The starting design is a 64-residue helical minibinder set against an anti-sigma factor antagonist from Streptosporangiaceae.

Target sequence: MDLSMENRLDWTICRVAGEIDIFSAHTLREHLLSALDRPGSRLLLDLSRVTLMDTSGVAVLISTLRRAAQRGGTLRLLAPSQAVCMVLRATGLLAKFAVSSDLTGARTAEPLPNMRLMAS

Starting binder sequence: MSEAERLFDELERVALNEELLRAIREWRRPWRSYDATERESKRMVRILKAAIGAIRFLKALLNN

Backbone model:
């Protein structure tokens, strides 16, 4: 697993590549929870290069979302990969997360498209 | 039956509710008609195991 952190005025951007498993989850958890420790912190988690996420990764995401709520902060997932999306969809957790397809949308928190798209 | 097909059966069996079962079945449908390579099949097996494990984790969490 490769991990990079970039701090901005009111956003922290964490980029993850590779596999999130029992060997990498602890390190990821520590960085994400630390990024949300300050009240009102905003965390953007780029999961576009994640090739696999197991149960330990799901637990990390849940813990991170809980920390954001506890601290009045926010967590957004940026472009989660197919591997991540499939696990989150199967568990019903995807709807619990704010998801964006690119960095511009993530910063503006654009609303979901109107339900007219459900016809397609 | 391939390992991926067995794991899809298990995933449907452990689904948390009917809505999620339908989502799993929609995911499964294109896979059944897809002629996957060995590498693609092994990757799907890993993803399915992760999904099953995550559902079991959530069930254990909700029971306590």
């Amino acid at each position: 697993m490769d991990l990079s952190m970039e701090n901005r005025l009111d956003w922290t951007i964490c980029r993850v590549a590779g596999e999130i498993d029992i060997f990498s989850a602890h390190t990821l958890r520590e960085h994400l929870l630390s990024a949300l420790d300050r009240p009102g912190s905003r965390l953007l988690l780029d999961l576009s290069r994640v090739t696999l996420m197991d149960t330990s990764g799901v637990a990390v995401l849940i813990s991170t979302l809980r920390r954001a709520a506890q601290r009045g902060g926010t967590l957004r997932l940026l472009a989660p990969s197919q591997a991540v999306c499939m696990v989150l969809r199967a568990t019903g957790l995807l709807a619990k997360f704010a998801v964006s397809s690119d960095l511009t949308g993530a910063r503006t928190a654009e609303p979901l498209p109107n339900m007219r798209l459900m016809a397609s | 039956m391939s390992e991926a097909e067995r794991l899809f059966d298990e995933l449907e069996r452990v689904a948390l509710n009917e809505e999620l079962l339908r989502a799993i079945r929609e995911w499964r449908r294109p896979w059944r008609s897809y002629d996957a390579t060995e590498r693609e099949s092994k990757r799907m097996v890993r993803i399915l195991k992760a999904a099953i494990g995550a559902i079991r984790f959530l069930k254990a969490l909700l029971n306590n």

The binder's third helix supplies most of the interface, running from a salt bridge between its R46 and target E19 to nonpolar contacts at its I55, F57 and L58. From the second helix, L20 and W27 rest against target G92 and M86, respectively. All structures and binding effects described here are computed, not measured. Each variant is compared with the parent, meaning the best design so far.

Problem. Binder I47 lies against target A83 and M86, while binder A54 touches target V58 and forms a backbone hydrogen bond to T55. What do I47F and A54W do together?

Solution. Predicted affinity decreases sharply, and the parent stays. The variant cannot be placed reliably on the target. The rings may be too bulky for a closely seated helix, though neither mutation is tested alone.

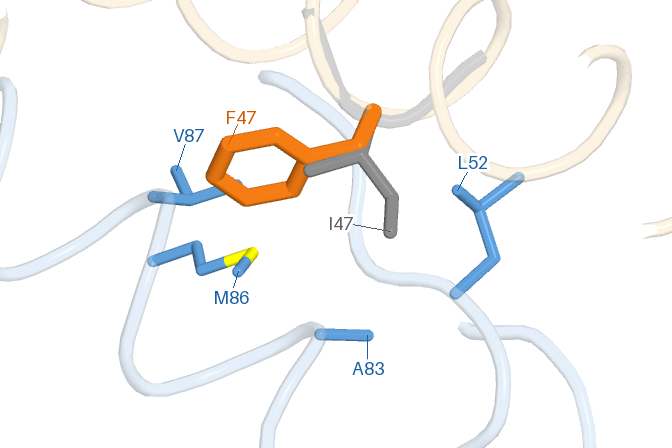
I47F laid onto the parent's pose, with the old side chain gray, the new one orange, and target L52, A83, M86 and V87 blue. In every panel, a dashed line is a polar contact in that particular model; the text counts only contacts that most of the models share.

Problem. The ring of binder F57 rests on target T55 and A59. How does F57Q fare?

Solution. The variant is predicted to bind far more weakly and is set aside. No dependable binding arrangement emerges. Polar glutamine probably cannot replace the broad nonpolar face that phenylalanine presents to this target helix.

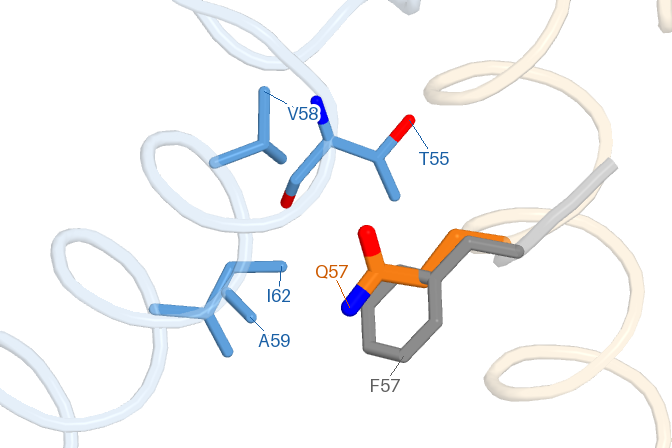
F57Q laid onto the parent's pose beside target T55, V58, A59 and I62.

Problem. Binder G53 grazes target T55, and binder F57 covers target T55 and A59. What follows from G53Q with F57W?

Solution. The pair is predicted to be severely damaging, so the parent is kept. The binder's placement becomes uncertain. Both mutations add bulk near target T55, which suggests crowding, but either could be responsible.

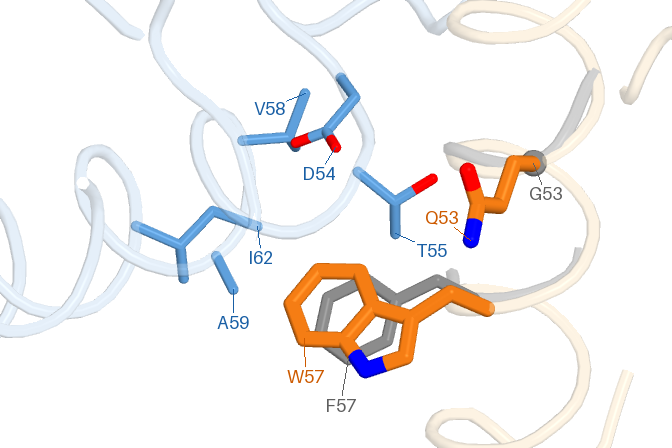
G53Q and F57W overlaid on the parent's pose near target D54, T55, V58 and A59.

Problem. Binder I55 sits against target T91. What happens when I55V shortens it by one carbon?

Solution. Predicted affinity increases, and this variant becomes the parent. V55 settles against target A90. Elsewhere, binder F8 and W27 gain contact with target M86 and Q82, respectively, while binder F57 leaves target A59. A smaller side chain that is still nonpolar may let the neighbouring helices sit closer to the target.

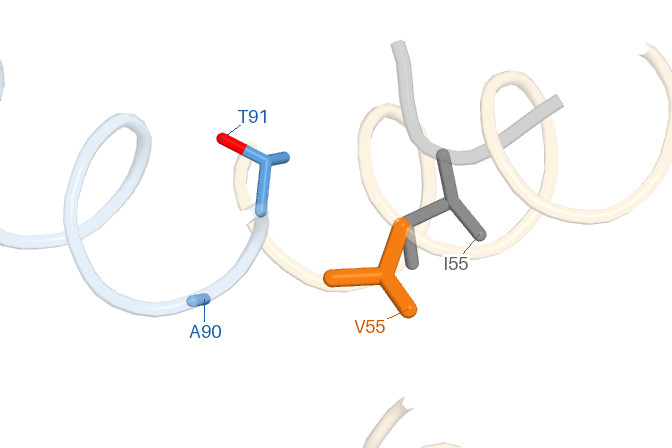
I55V beside target A90 and T91.

Problem. Binder R46 pairs with target E19 and leans on L52, while binder I47 meets target A83 and M86. What is the effect of R46L with I47Y?

Solution. The modelled interface deteriorates greatly, and neither mutation is kept. The binder shifts: L46 only brushes target L52, and Y47 meets target L52 and A83 but not M86. Binder F8, W27 and A51 lose contacts too. The missing salt bridge and the larger ring could both contribute.

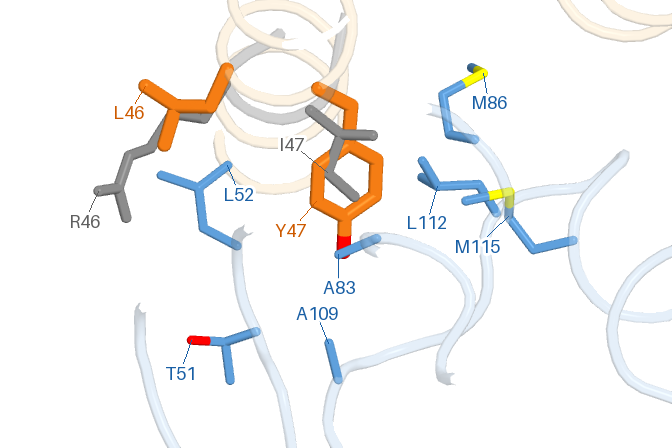
R46L and I47Y near target T51, L52, A83 and M86.

Problem. Binder L20 rests on target G92, and binder E40 on target A119. How does a variant with L20D and E40M compare?

Solution. Predicted binding is weaker, and the parent stands. D20 only skims target R89 through G92, and M40 has no lasting partner. Binder L11 and I24 gain target A90, while binder L16 loses target T91. Aspartate may be costly to strip of water here, but its effect cannot be separated from that of E40M.

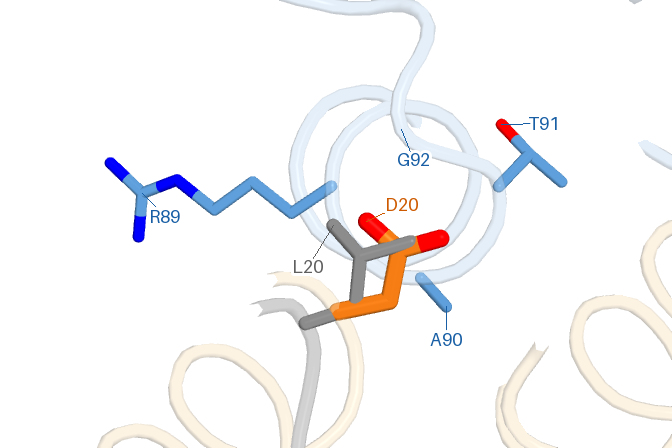
L20D beside target R89, A90, T91 and G92.

Problem. Binder W27 spreads over target Q82, C85, M86 and R89, while binder P30 lightly touches target M115. What do W27M and P30E bring?

Solution. The variant is predicted to bind much more tightly and becomes the parent. M27 lies along target M86, R89 and A90, and binder E30 and E26 both form salt bridges with target R89. Binder L11 and I24 gain target A90, though binder L16 loses target T91. Flexible nonpolar packing and charge pairing around the arginine plausibly work together, in unknown proportions.

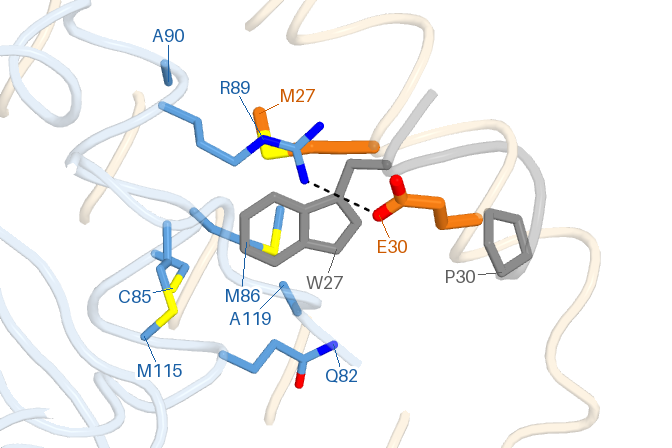
W27M and P30E with target Q82, C85, M86, R89, A90 and M115.

Problem. Binder F8 contacts target M86, and binder L58 contacts target T91. What results from F8W with L58V?

Solution. The modelled interface improves, and both mutations pass into the parent. W8 and V58 keep the same partners. Binder G53 gains a backbone hydrogen bond to target T55 and binder F57 reaches target V58, while binder L11 leaves target A90. The shorter valine may let the third helix settle, or the broader ring may cover the methionine better.

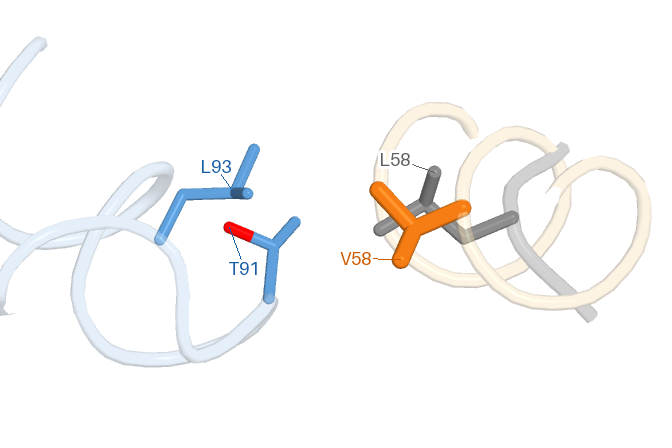
L58V beside target T91 and L93.

Problem. Binder L20 lies against G92 in a target loop. How does L20I, which moves the side chain's branch point, affect the design?

Solution. Predicted affinity is essentially unchanged, so the parent remains. I20 touches target A90 as well as G92. Binder L11 also gains target A90, while binder M27 loses it. Similar nonpolar side chains appear to serve about equally here.

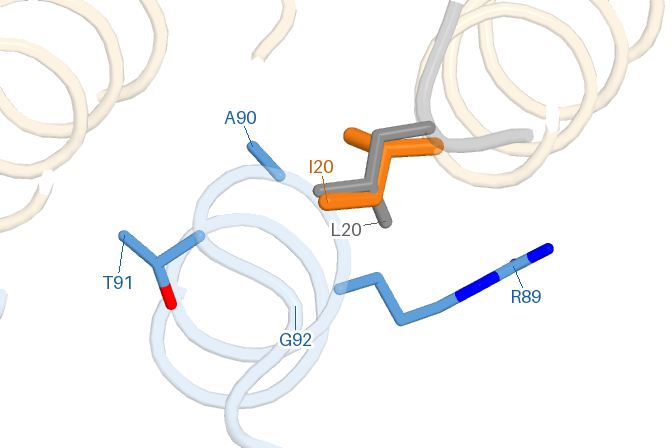
L20I with target R89, A90, T91 and G92.

Problem. Binder L16, in a loop, grazes target T91, and binder L20 meets target G92. What comes of L16I with L20P?

Solution. The pair is predicted to be tolerated, without clear gain, and is not carried forward. I16 rests on target T91 and binder L11 gains target A90, while P20 only brushes target R89, A90 and G92. Either close packing at binder position 20 matters little, or the added contacts compensate.

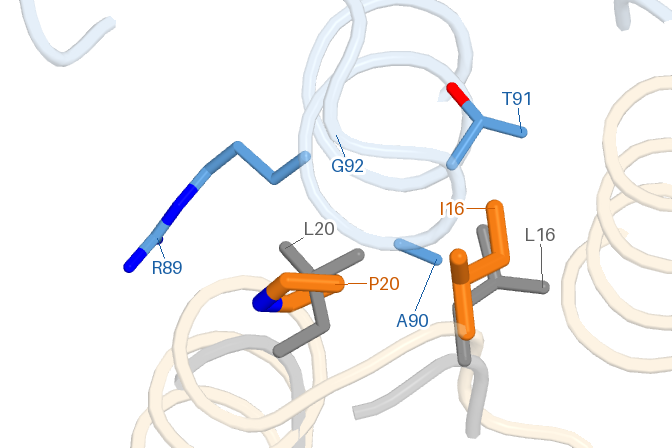
L16I and L20P near target R89, A90, T91 and G92.

Problem. Binder M27 lies along target M86, R89 and A90, and binder A51 touches target V87. How do M27K and A51I fare?

Solution. Predicted affinity decreases, and the parent is retained. K27 keeps only target M86, while I51 meets target M86 and V87. Binder W8 and I24 lose their packing, and binder E26 loses its salt bridge. Lysine may be unwelcome beside the positive charge of target R89, although the bulk of I51 could also disturb the fit.

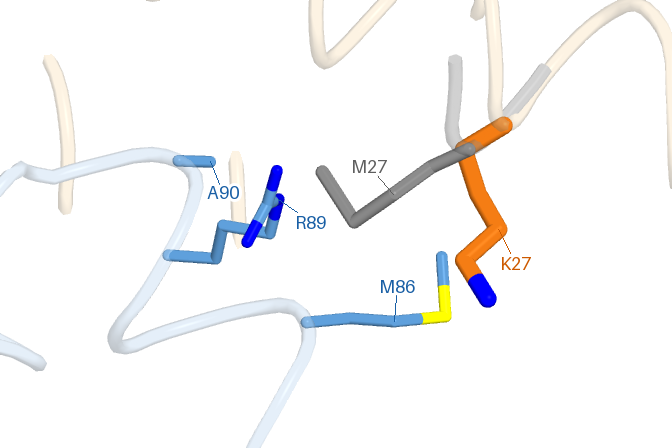
M27K beside target M86, R89 and A90.

Problem. In the parent, binder R43 makes only glancing contact with target T51. What does the charge reversal R43D do?

Solution. Predicted binding stays about the same, and the parent is unchanged. D43 makes no persistent contact with the target. Although R43 hydrogen-bonds to the backbone of target T51 in the starting design, it seems to contribute little in this parent.

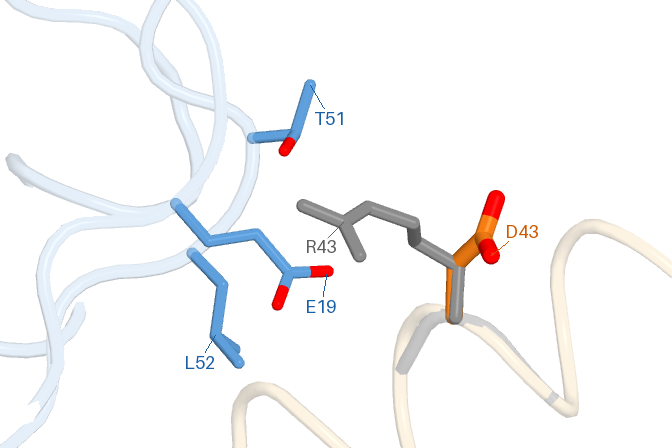
R43D near target E19, T51 and L52.

Problem. Binder L11 skims target A90, and binder A54 forms a backbone hydrogen bond to target T55. What is the result of L11S with A54Y?

Solution. Predicted binding is far weaker, and the variant is dropped. It has no trustworthy placement on the target. As with the variant containing A54W, a large ring may not fit where the backbone approaches so closely. Serine could also loosen the binder's own packing.

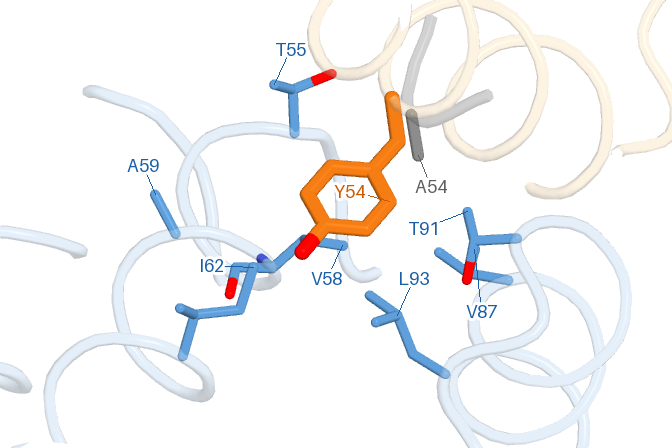
A54Y laid onto the parent's pose among target T55, V58, A59, I62, V87, T91 and L93.

Problem. Binder A50 sits against target D54, and binder V55 against target A90 and T91. What happens with A50K and V55H?

Solution. The combination is predicted to be highly damaging and is not adopted. No reliable complex emerges, so nothing shows that lysine pairs with target D54. Both replacements are larger and more polar, and either may be hard to accommodate.

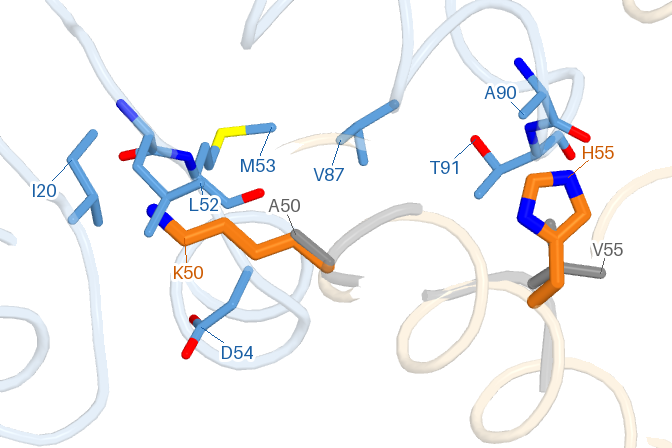
A50K and V55H overlaid on the parent's pose near target M53, D54, V87, A90 and T91.

Problem. Binder A50 again starts against target D54, and binder V55 against target A90 and T91. How do the neutral amides of A50N and V55Q compare with the parent?

Solution. Predicted affinity decreases steeply, and the parent stays. Yet N50 touches target M53 and D54 and hydrogen-bonds to the M53 backbone, Q55 hydrogen-bonds to the backbone of target A90, and binder L20 gains target T91. These contacts do not explain the loss. Burying the amides may cost more than their hydrogen bonds repay.

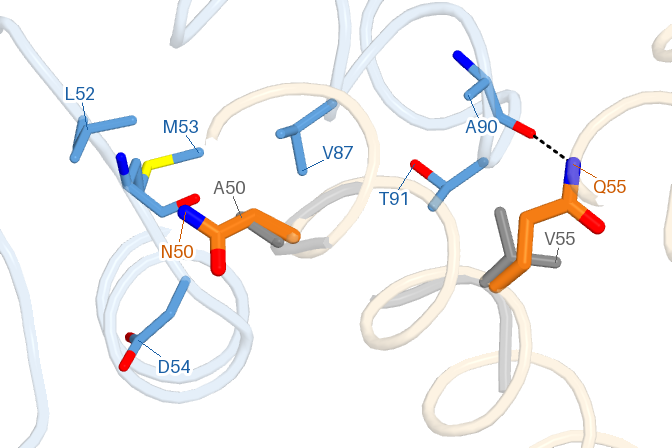
A50N and V55Q with target L52, M53, D54, V87, A90 and T91.

Problem. Binder M27 spans target M86, R89 and A90. What does M27T do on its own?

Solution. The variant is predicted to bind more weakly and is set aside. T27 reaches only target M86. Binder I24 loses target A90 and binder E26 loses its salt bridge to target R89, although binder L16 gains target T91. Threonine is probably too short and polar to fill methionine's place.

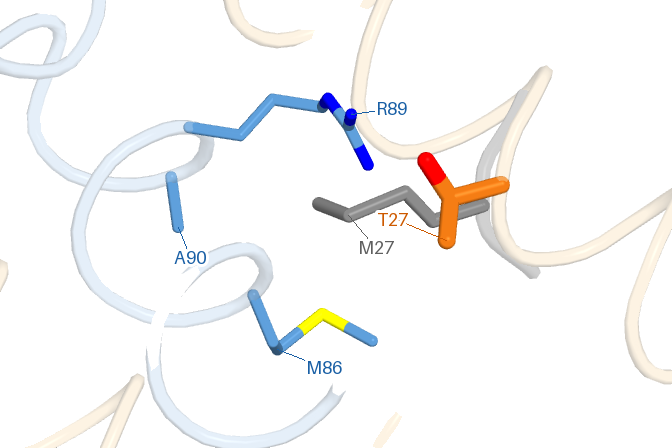
M27T beside target M86, R89 and A90.

The best design overall carries F8W, W27M, P30E, I55V and L58V. It is predicted to bind much more tightly than the start, and its interface is modelled with confidence.

Final binder sequence: MSEAERLWDELERVALNEELLRAIREMRREWRSYDATERESKRMVRILKAAIGAVRFVKALLNN

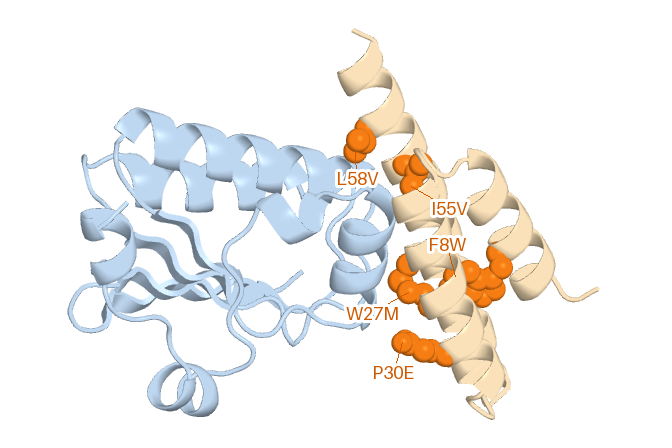
The whole final complex, with the target pale blue, the binder pale orange, and the side chains that differ from the start as orange spheres.

Against this target, the predictions favor a closely seated helix with a mostly compact, nonpolar face. Binder A50, G53 and A54 lie by target D54 and T55, and binder A51, V55 and V58 by target V87, A90 and T91. Valine's advantage is isolated only at binder position 55. Phenylalanine is strongly preferred to glutamine at binder position 57, over target T55, V58 and A59. Binder R46, paired with target E19, and binder I47, on target A83 and M86, appear worth keeping, though neither is changed alone.

Around target M86, R89 and A90, the predictions favor a long, flexible nonpolar side chain at binder position 27, accompanied by W8, I24 and M44, with negative charge nearby. Binder E26 holds the salt bridge to target R89 in the final model, while the separate value of binder E30 is unknown. Binder position 43 and, among the nonpolar residues tried, position 20 allow more freedom.

Judging mostly from paired mutations, the predictions favor avoiding aromatic rings at binder positions 47 and 54, larger polar side chains at 50 and 55, and lysine or threonine at 27. An added hydrogen bond is no guarantee of stronger predicted binding where a small nonpolar residue already fits.